# An antibody Fv against a Vitreoscilla winged helix-turn-helix protein

Target, a winged helix-turn-helix domain-containing protein from Vitreoscilla sp.: MEQVCMNSNSNQASTSHTKAILAYMQQGHALTSLDALRLFGCLRLAARIADIKALGYPVHTRKIKVGGKTVAQYSLFSGE

Starting Fv: VH: QVQLQQSGPDVVRPGVSVKISCKGSGYTFTDHLMHWVKQSHAKSLEWIGVIRPSNGRTKYNQKFKGKAAITVDKSSSTAYLELARLTSEDSAIYYCASPGGLTPMAYWGQGTSVTVSS VL: DIVLTQSPATLSVTPGDSVSLSCRASQTKVILMHWYQQKSHESPRLLIKYDDELASGIPSRFSGSGSGTDFTLSINSVETEDFGMYFCQQALQMPLTFGAGTKLELK

The site includes a helical face running from Thr15 to Gln27, the stretch from Leu55 to Tyr57, and the loop from Phe77 to Gly79. Binder residues carry H: or L: for the heavy or light chain, and unprefixed residues are the target's. Numbering is sequential along each chain.

All structures and binding effects here are computed, and none has been tested by experiment. Each design is built on the current lead, initially the starting Fv, and compared with it.

## The Phe77 loop and the target's helices

H:R57K is predicted to destabilize the complex. H:Arg57, in CDR-H2, lies against Phe77, Ser78 and Gly79, and the lysine variant cannot be placed reliably on the target. Lysine keeps the charge but may be a poor stand-in for arginine's flat guanidinium group in this arrangement.

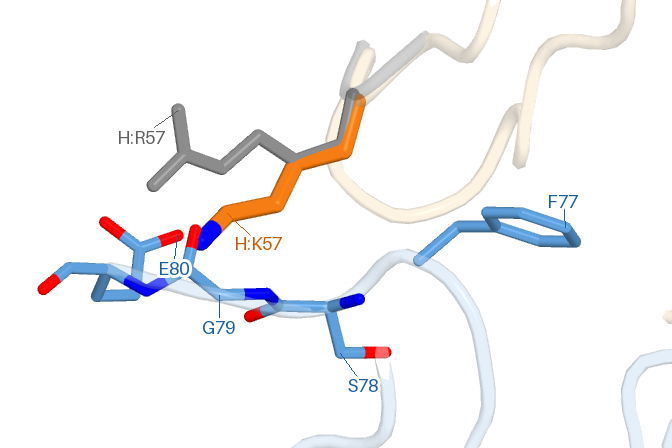
H:R57K near Phe77, Ser78 and Gly79, overlaid on the earlier pose, with the old side chain gray, the new one orange and target residues blue. Here and below, any dashes link polar atoms that lie close in one sampled model; the discussion ignores those that don't recur across predictions.

For H:L102G/L:K49L, the computed effect on binding is unfavorable. H:Leu102 in CDR-H3 rests on Ala23 and Tyr24, while the framework residue L:Lys49 has no consistent contact. The variant's pose is uncertain. Glycine removes a hydrophobic side chain and loosens the loop, a plausible cause, though the substitutions cannot be separated.

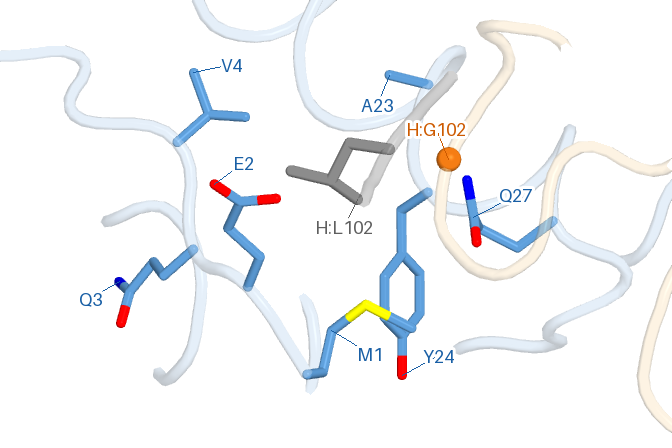
H:L102G near Ala23, Tyr24 and Gln27, overlaid on the earlier pose.

The L:L92T/L:Q93F design's predicted grip is about the same as before. Both CDR-L3 positions still touch Leu55, and L:Thr92 keeps the backbone hydrogen bond to Tyr57 while adding Leu22. The pose shifts, with H:Leu102 gaining contacts as H:His32 and H:Leu33 lose some, so the changes may cancel. The starting Fv remains the lead.

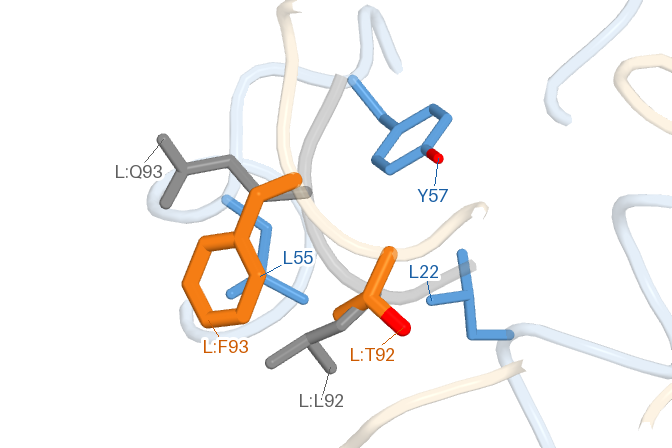
L:L92T/L:Q93F with Leu22, Leu55 and Tyr57.

## CDR-H1 and CDR-H2 beside Phe77

For H:R52I, the model expects binding to fall. H:Arg52 hydrogen-bonds to Ser78 and to the backbone of Gly28 and Leu76, and also leans on Phe77. Isoleucine yields no dependable pose, probably because its short, nonpolar side chain cannot supply those bonds.

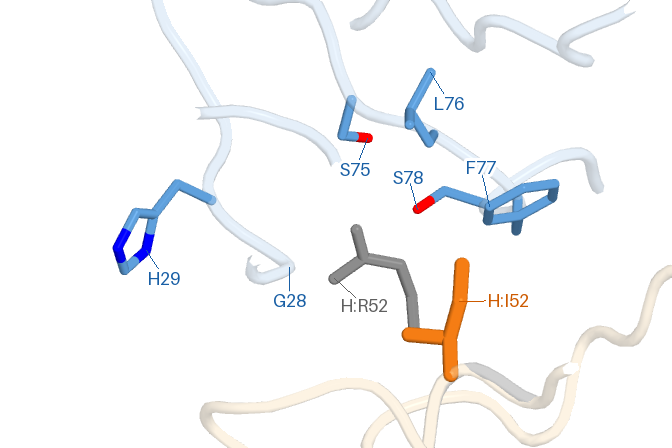
H:R52I near Gly28, Leu76, Phe77 and Ser78, overlaid on the earlier pose.

Introducing H:L33S weakens predicted binding. H:Leu33 in CDR-H1 sits against Gln26, Gly28 and Phe77 and forms a main-chain hydrogen bond with Gln27. The model cannot settle the serine variant on the target. Serine could still make that bond, which points to lost side-chain bulk as the problem.

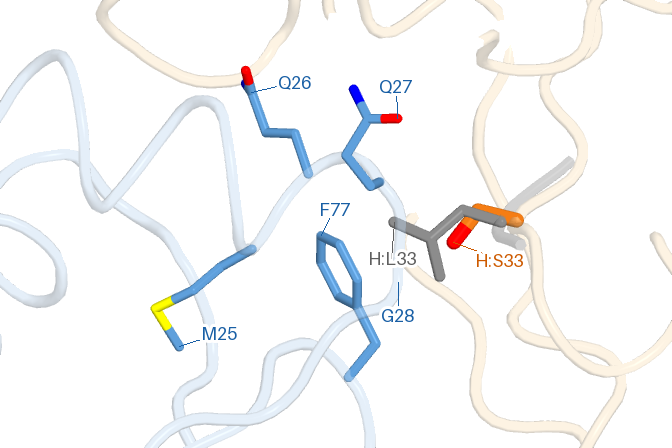
H:L33S near Gln26, Gln27, Gly28 and Phe77, overlaid on the earlier pose.

The H:L33Y/H:R57N design is predicted to bind far more tightly and becomes the current lead. H:Tyr33 keeps the Phe77 contact and trades those at Gln26 to Gly28 for a hydrogen bond to the Leu76 backbone. H:Asn57 only grazes Phe77 and Gly79, where arginine packed closely.

The pose also shifts. H:His32 loses its bond to Gln27 and H:Arg52 leaves Gly28, while H:Leu102 gains a main-chain bond with Gln26 and packing against Gln26 and Tyr57. An aromatic ring is a natural partner for Phe77, but the gain belongs to the pair and may owe much to this reseating.

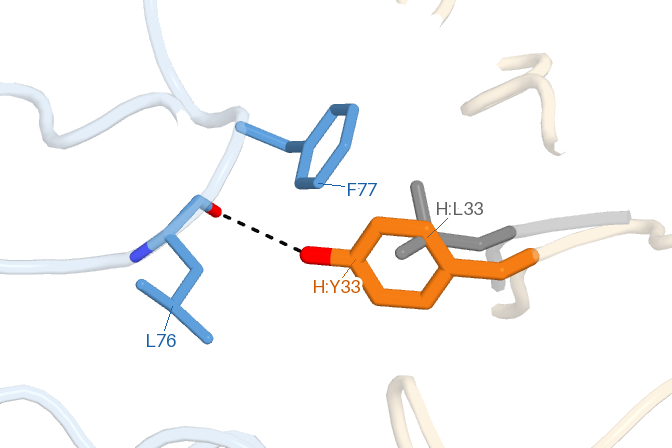
H:L33Y with Leu76 and Phe77, the old binder overlaid on the new pose.

## Around Gln26, Gln27 and Tyr57

L:Y50A strongly destabilizes the modeled complex. In the current lead, L:Tyr50 of CDR-L2 covers Ala23 and Gln27, and with alanine the pose becomes uncertain. A methyl group probably cannot span the helix surface that the ring covers.

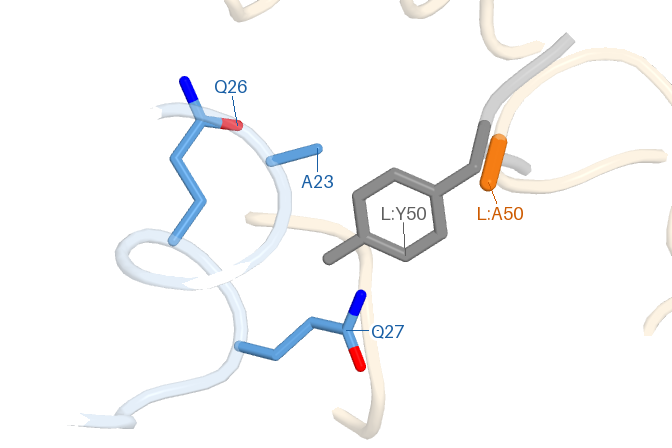
L:Y50A near Ala23, Gln26 and Gln27, overlaid on the earlier pose.

For H:P99A/L:L96F, the prediction is favorable, and both substitutions enter the lead. Neither proline nor alanine at H:99 holds a steady contact in this pose. In CDR-L3, L:Leu96 only brushes Tyr57, whereas phenylalanine packs against it. That aromatic contact is the likelier source of the gain, although an effect of H:Ala99 on loop shape is possible. The improvement comes despite H:Tyr33 losing its bond to Leu76.

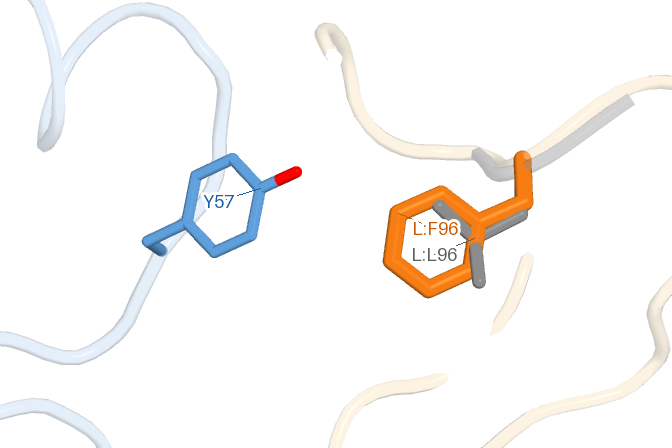
L:L96F with Tyr57.

The H:H32N/H:L102N design's predicted grip is much looser. H:32 has no stable contact before or after. H:Leu102 bonds to the Gln26 backbone and nestles against Gln26, Tyr57 and Phe77, but asparagine merely skims Gln27. H:Thr103 also stops packing against Gln26, while the bond from H:Tyr33 to Leu76 returns. A polar amide probably suits this partly aromatic patch poorly, though H:Asn32 may share the responsibility.

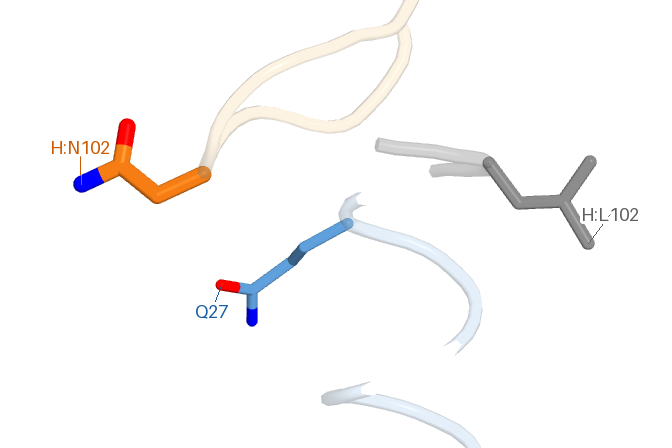
H:L102N with Gln27, the old binder overlaid on the new pose.

## CDR-H2 and CDR-L1

For H:N55P/L:I31W, binding is expected to fall. H:Asn55 hydrogen-bonds to the backbone of Phe77 and Gly79, while proline, which has no donor, simply rests on Ser78. In CDR-L1, tryptophan packs against Thr15 and Lys19 but loses the backbone bond that L:Ile31 makes to Lys19. H:Thr103 also lets go of Gln26, and L:Val30 of Thr15. The new packing apparently does not repay these losses.

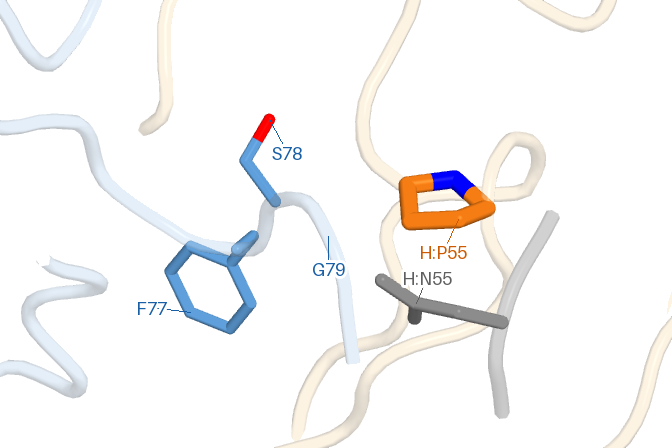
H:N55P with Phe77, Ser78 and Gly79.

With L:V30L/L:I31V in the current lead, predicted binding is greatly weakened. L:Leu30 keeps valine's contacts with Thr15 and Lys19 and adds Ser16, and L:Val31 keeps the backbone bond to Lys19. Elsewhere, H:Thr103 loses its packing against Gln26 and H:Tyr33 regains its bond to Leu76. These modest changes do not explain so large a drop.

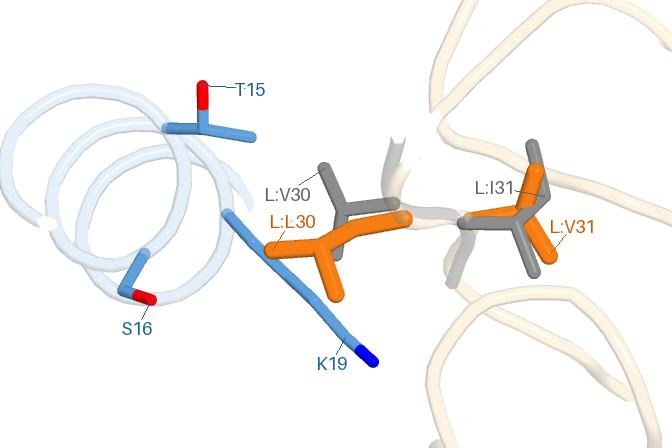
L:V30L/L:I31V with Thr15, Ser16 and Lys19.

## CDR-H3 and CDR-L3

The H:T103L/L:F96A design is predicted to bind far less tightly. Leucine still touches Gln26 but lacks threonine's hydrogen bond to it, and L:Ala96 no longer holds Tyr57. The pose shifts, breaking bonds from H:Arg52 to Leu76 and Ser78 and from H:Asn55 to Phe77. Losing the ring, adding bulk at H:103, or both may unseat the binder.

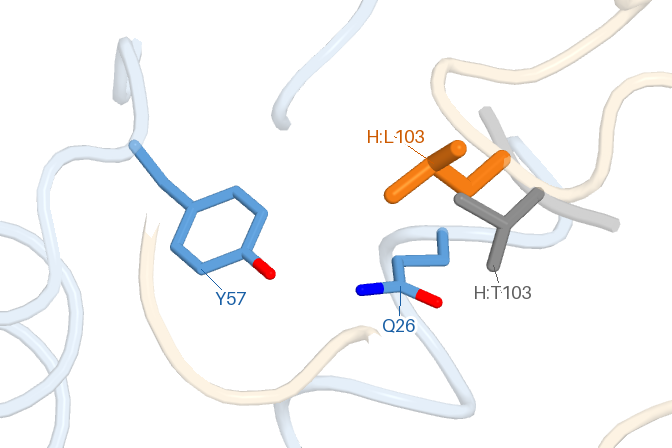
H:T103L with Gln26 and Tyr57.

H:T103V/L:F96W leaves the modeled complex about as stable as before, so the lead is unchanged. Valine matches threonine's shape and keeps the Gln26 packing without the hydrogen bond. L:Trp96 stays against Tyr57 and adds a hydrogen bond to it, while H:Arg52 loses its bond to Leu76. Set beside the previous design, this suggests that a compact H:103 and an aromatic L:96 together matter more than the threonine hydroxyl.

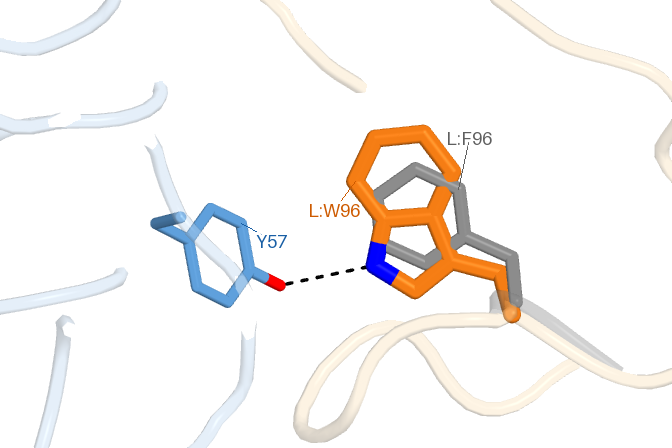
L:F96W with Tyr57.

For L:L92F, the computed effect is favorable, and this design becomes the lead. Phenylalanine retains leucine's contacts with Lys19, Leu22 and Leu55 and the backbone bond to Tyr57, and extends to Thr18. As a lone substitution it earns the credit, probably because the ring covers more of this largely nonpolar surface.

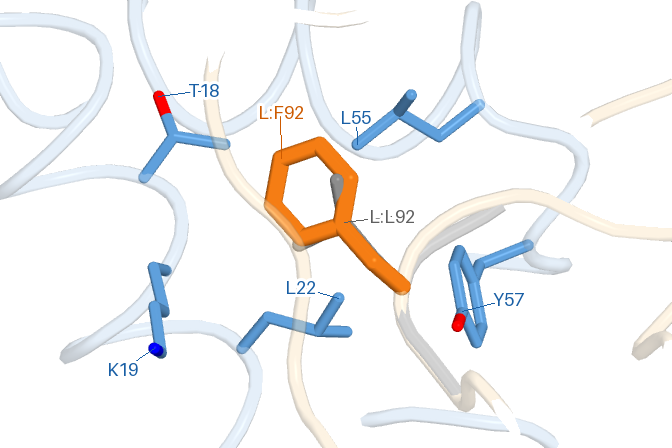
L:L92F with Thr18, Lys19, Leu22, Leu55 and Tyr57.

## From Leu55 to Phe77

The H:Y33S/L:A91L design's predicted grip is far looser. In the lead, H:Tyr33 lies against Phe77, and the backbone of L:Ala91 hydrogen-bonds to Gln26 and Tyr57. The variant has no trustworthy pose. Serine at H:33 was already unfavorable alone in the starting Fv. Leucine may also crowd the close approach at L:91, but its share is unknown.

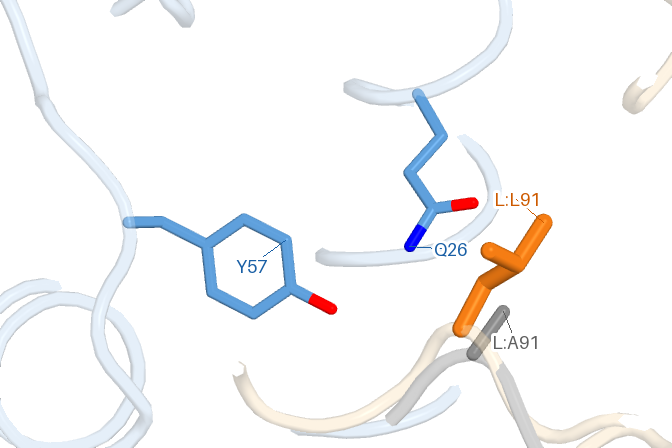
L:A91L near Gln26 and Tyr57, overlaid on the earlier pose.

For L:F92L/L:Q93M, the model expects binding to fall. Returning to leucine gives up Thr18 while keeping the other L:92 contacts, and methionine touches Leu55 just as glutamine does. This fits the earlier gain from L:Phe92, with no sign that L:Met93 compensates.

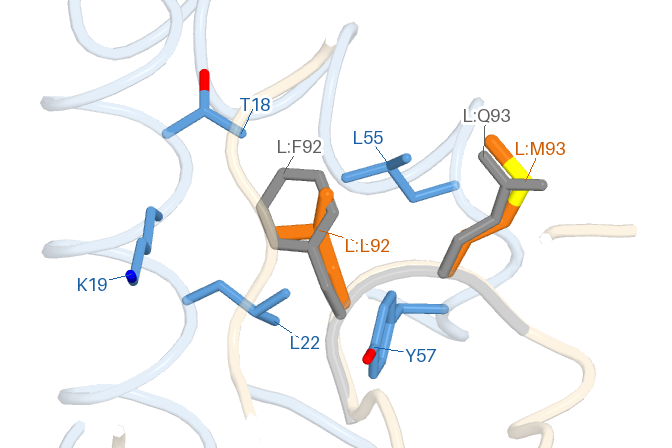
L:F92L/L:Q93M with Thr18, Lys19, Leu22, Leu55 and Tyr57.

Introducing H:K59W sharply weakens predicted binding. H:Lys59 in CDR-H2 runs alongside Phe77 and hydrogen-bonds to the Gly56 backbone. Tryptophan touches Pro58 and Phe77 but loses that bond, and H:Val50 loses contact with Phe77. The rigid indole seems to disturb a space suited to a slender, flexible donor.

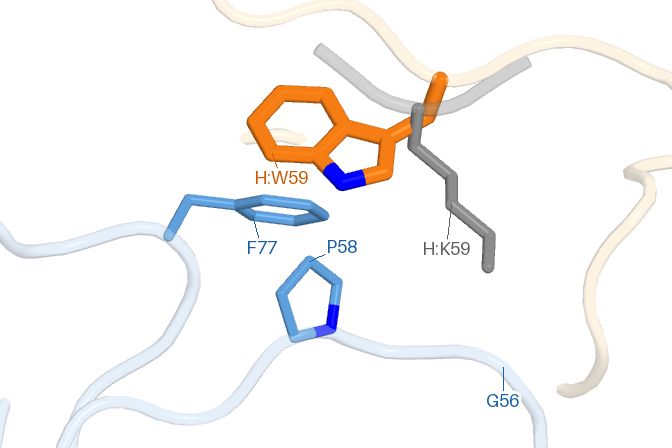
H:K59W with Gly56, Pro58 and Phe77.

## What this target wants from a binder

The best design carries H:L33Y/H:R57N/H:P99A/L:L92F/L:L96F. It has a confidently modeled interface and is predicted to bind far better than the starting Fv.

Final Fv: VH: QVQLQQSGPDVVRPGVSVKISCKGSGYTFTDHYMHWVKQSHAKSLEWIGVIRPSNGNTKYNQKFKGKAAITVDKSSSTAYLELARLTSEDSAIYYCASAGGLTPMAYWGQGTSVTVSS VL: DIVLTQSPATLSVTPGDSVSLSCRASQTKVILMHWYQQKSHESPRLLIKYDDELASGIPSRFSGSGSGTDFTLSINSVETEDFGMYFCQQAFQMPFTFGAGTKLELK

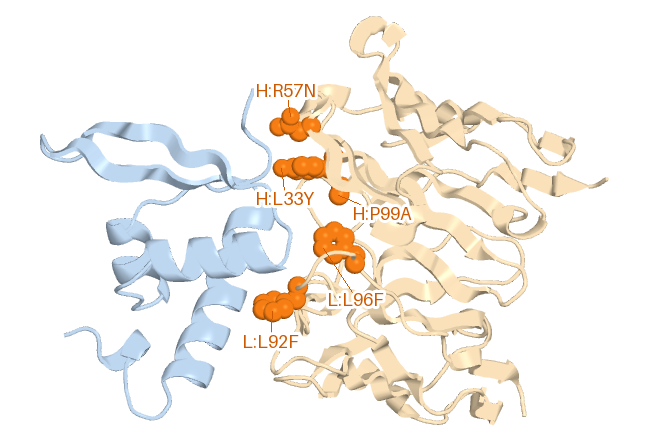
The whole final complex, with the target pale blue, the binder pale orange and side chains that differ from the start as orange spheres.

Around Phe77, the predictions favor hydrophobic cover from H:Tyr33, H:Val50 and H:Leu102, bordered by polar groups that meet the target's backbone. In the final model, H:Arg52, H:Asn55 and H:Asn57 hydrogen-bond to the Leu76 to Gly79 stretch, and H:Lys59 bonds to Gly56.

At Tyr57 and along the helical face, they favor aromatic side chains: L:Phe96 against Tyr57, L:Tyr50 over Ala23 and Gln27, and L:Phe92 between Thr18, Leu22 and Leu55. Compact residues at H:103 and L:91 appear to suit the approach to Gln26. The salt bridge from L:Asp51 to Lys19 and the main-chain bond from L:Met94 to Leu55 are present in both the starting and final models, though neither position was varied.

The predictions argue against shrinking H:33 or L:50, removing the donor at H:52, or putting tryptophan at H:59. On the evidence of paired substitutions, they also discourage glycine or asparagine at H:102, proline at H:55, alanine at L:96, and even conservative changes to L:Val30 and L:Ile31. Added bulk is favored where it extends packing while leaving neighboring contacts in place.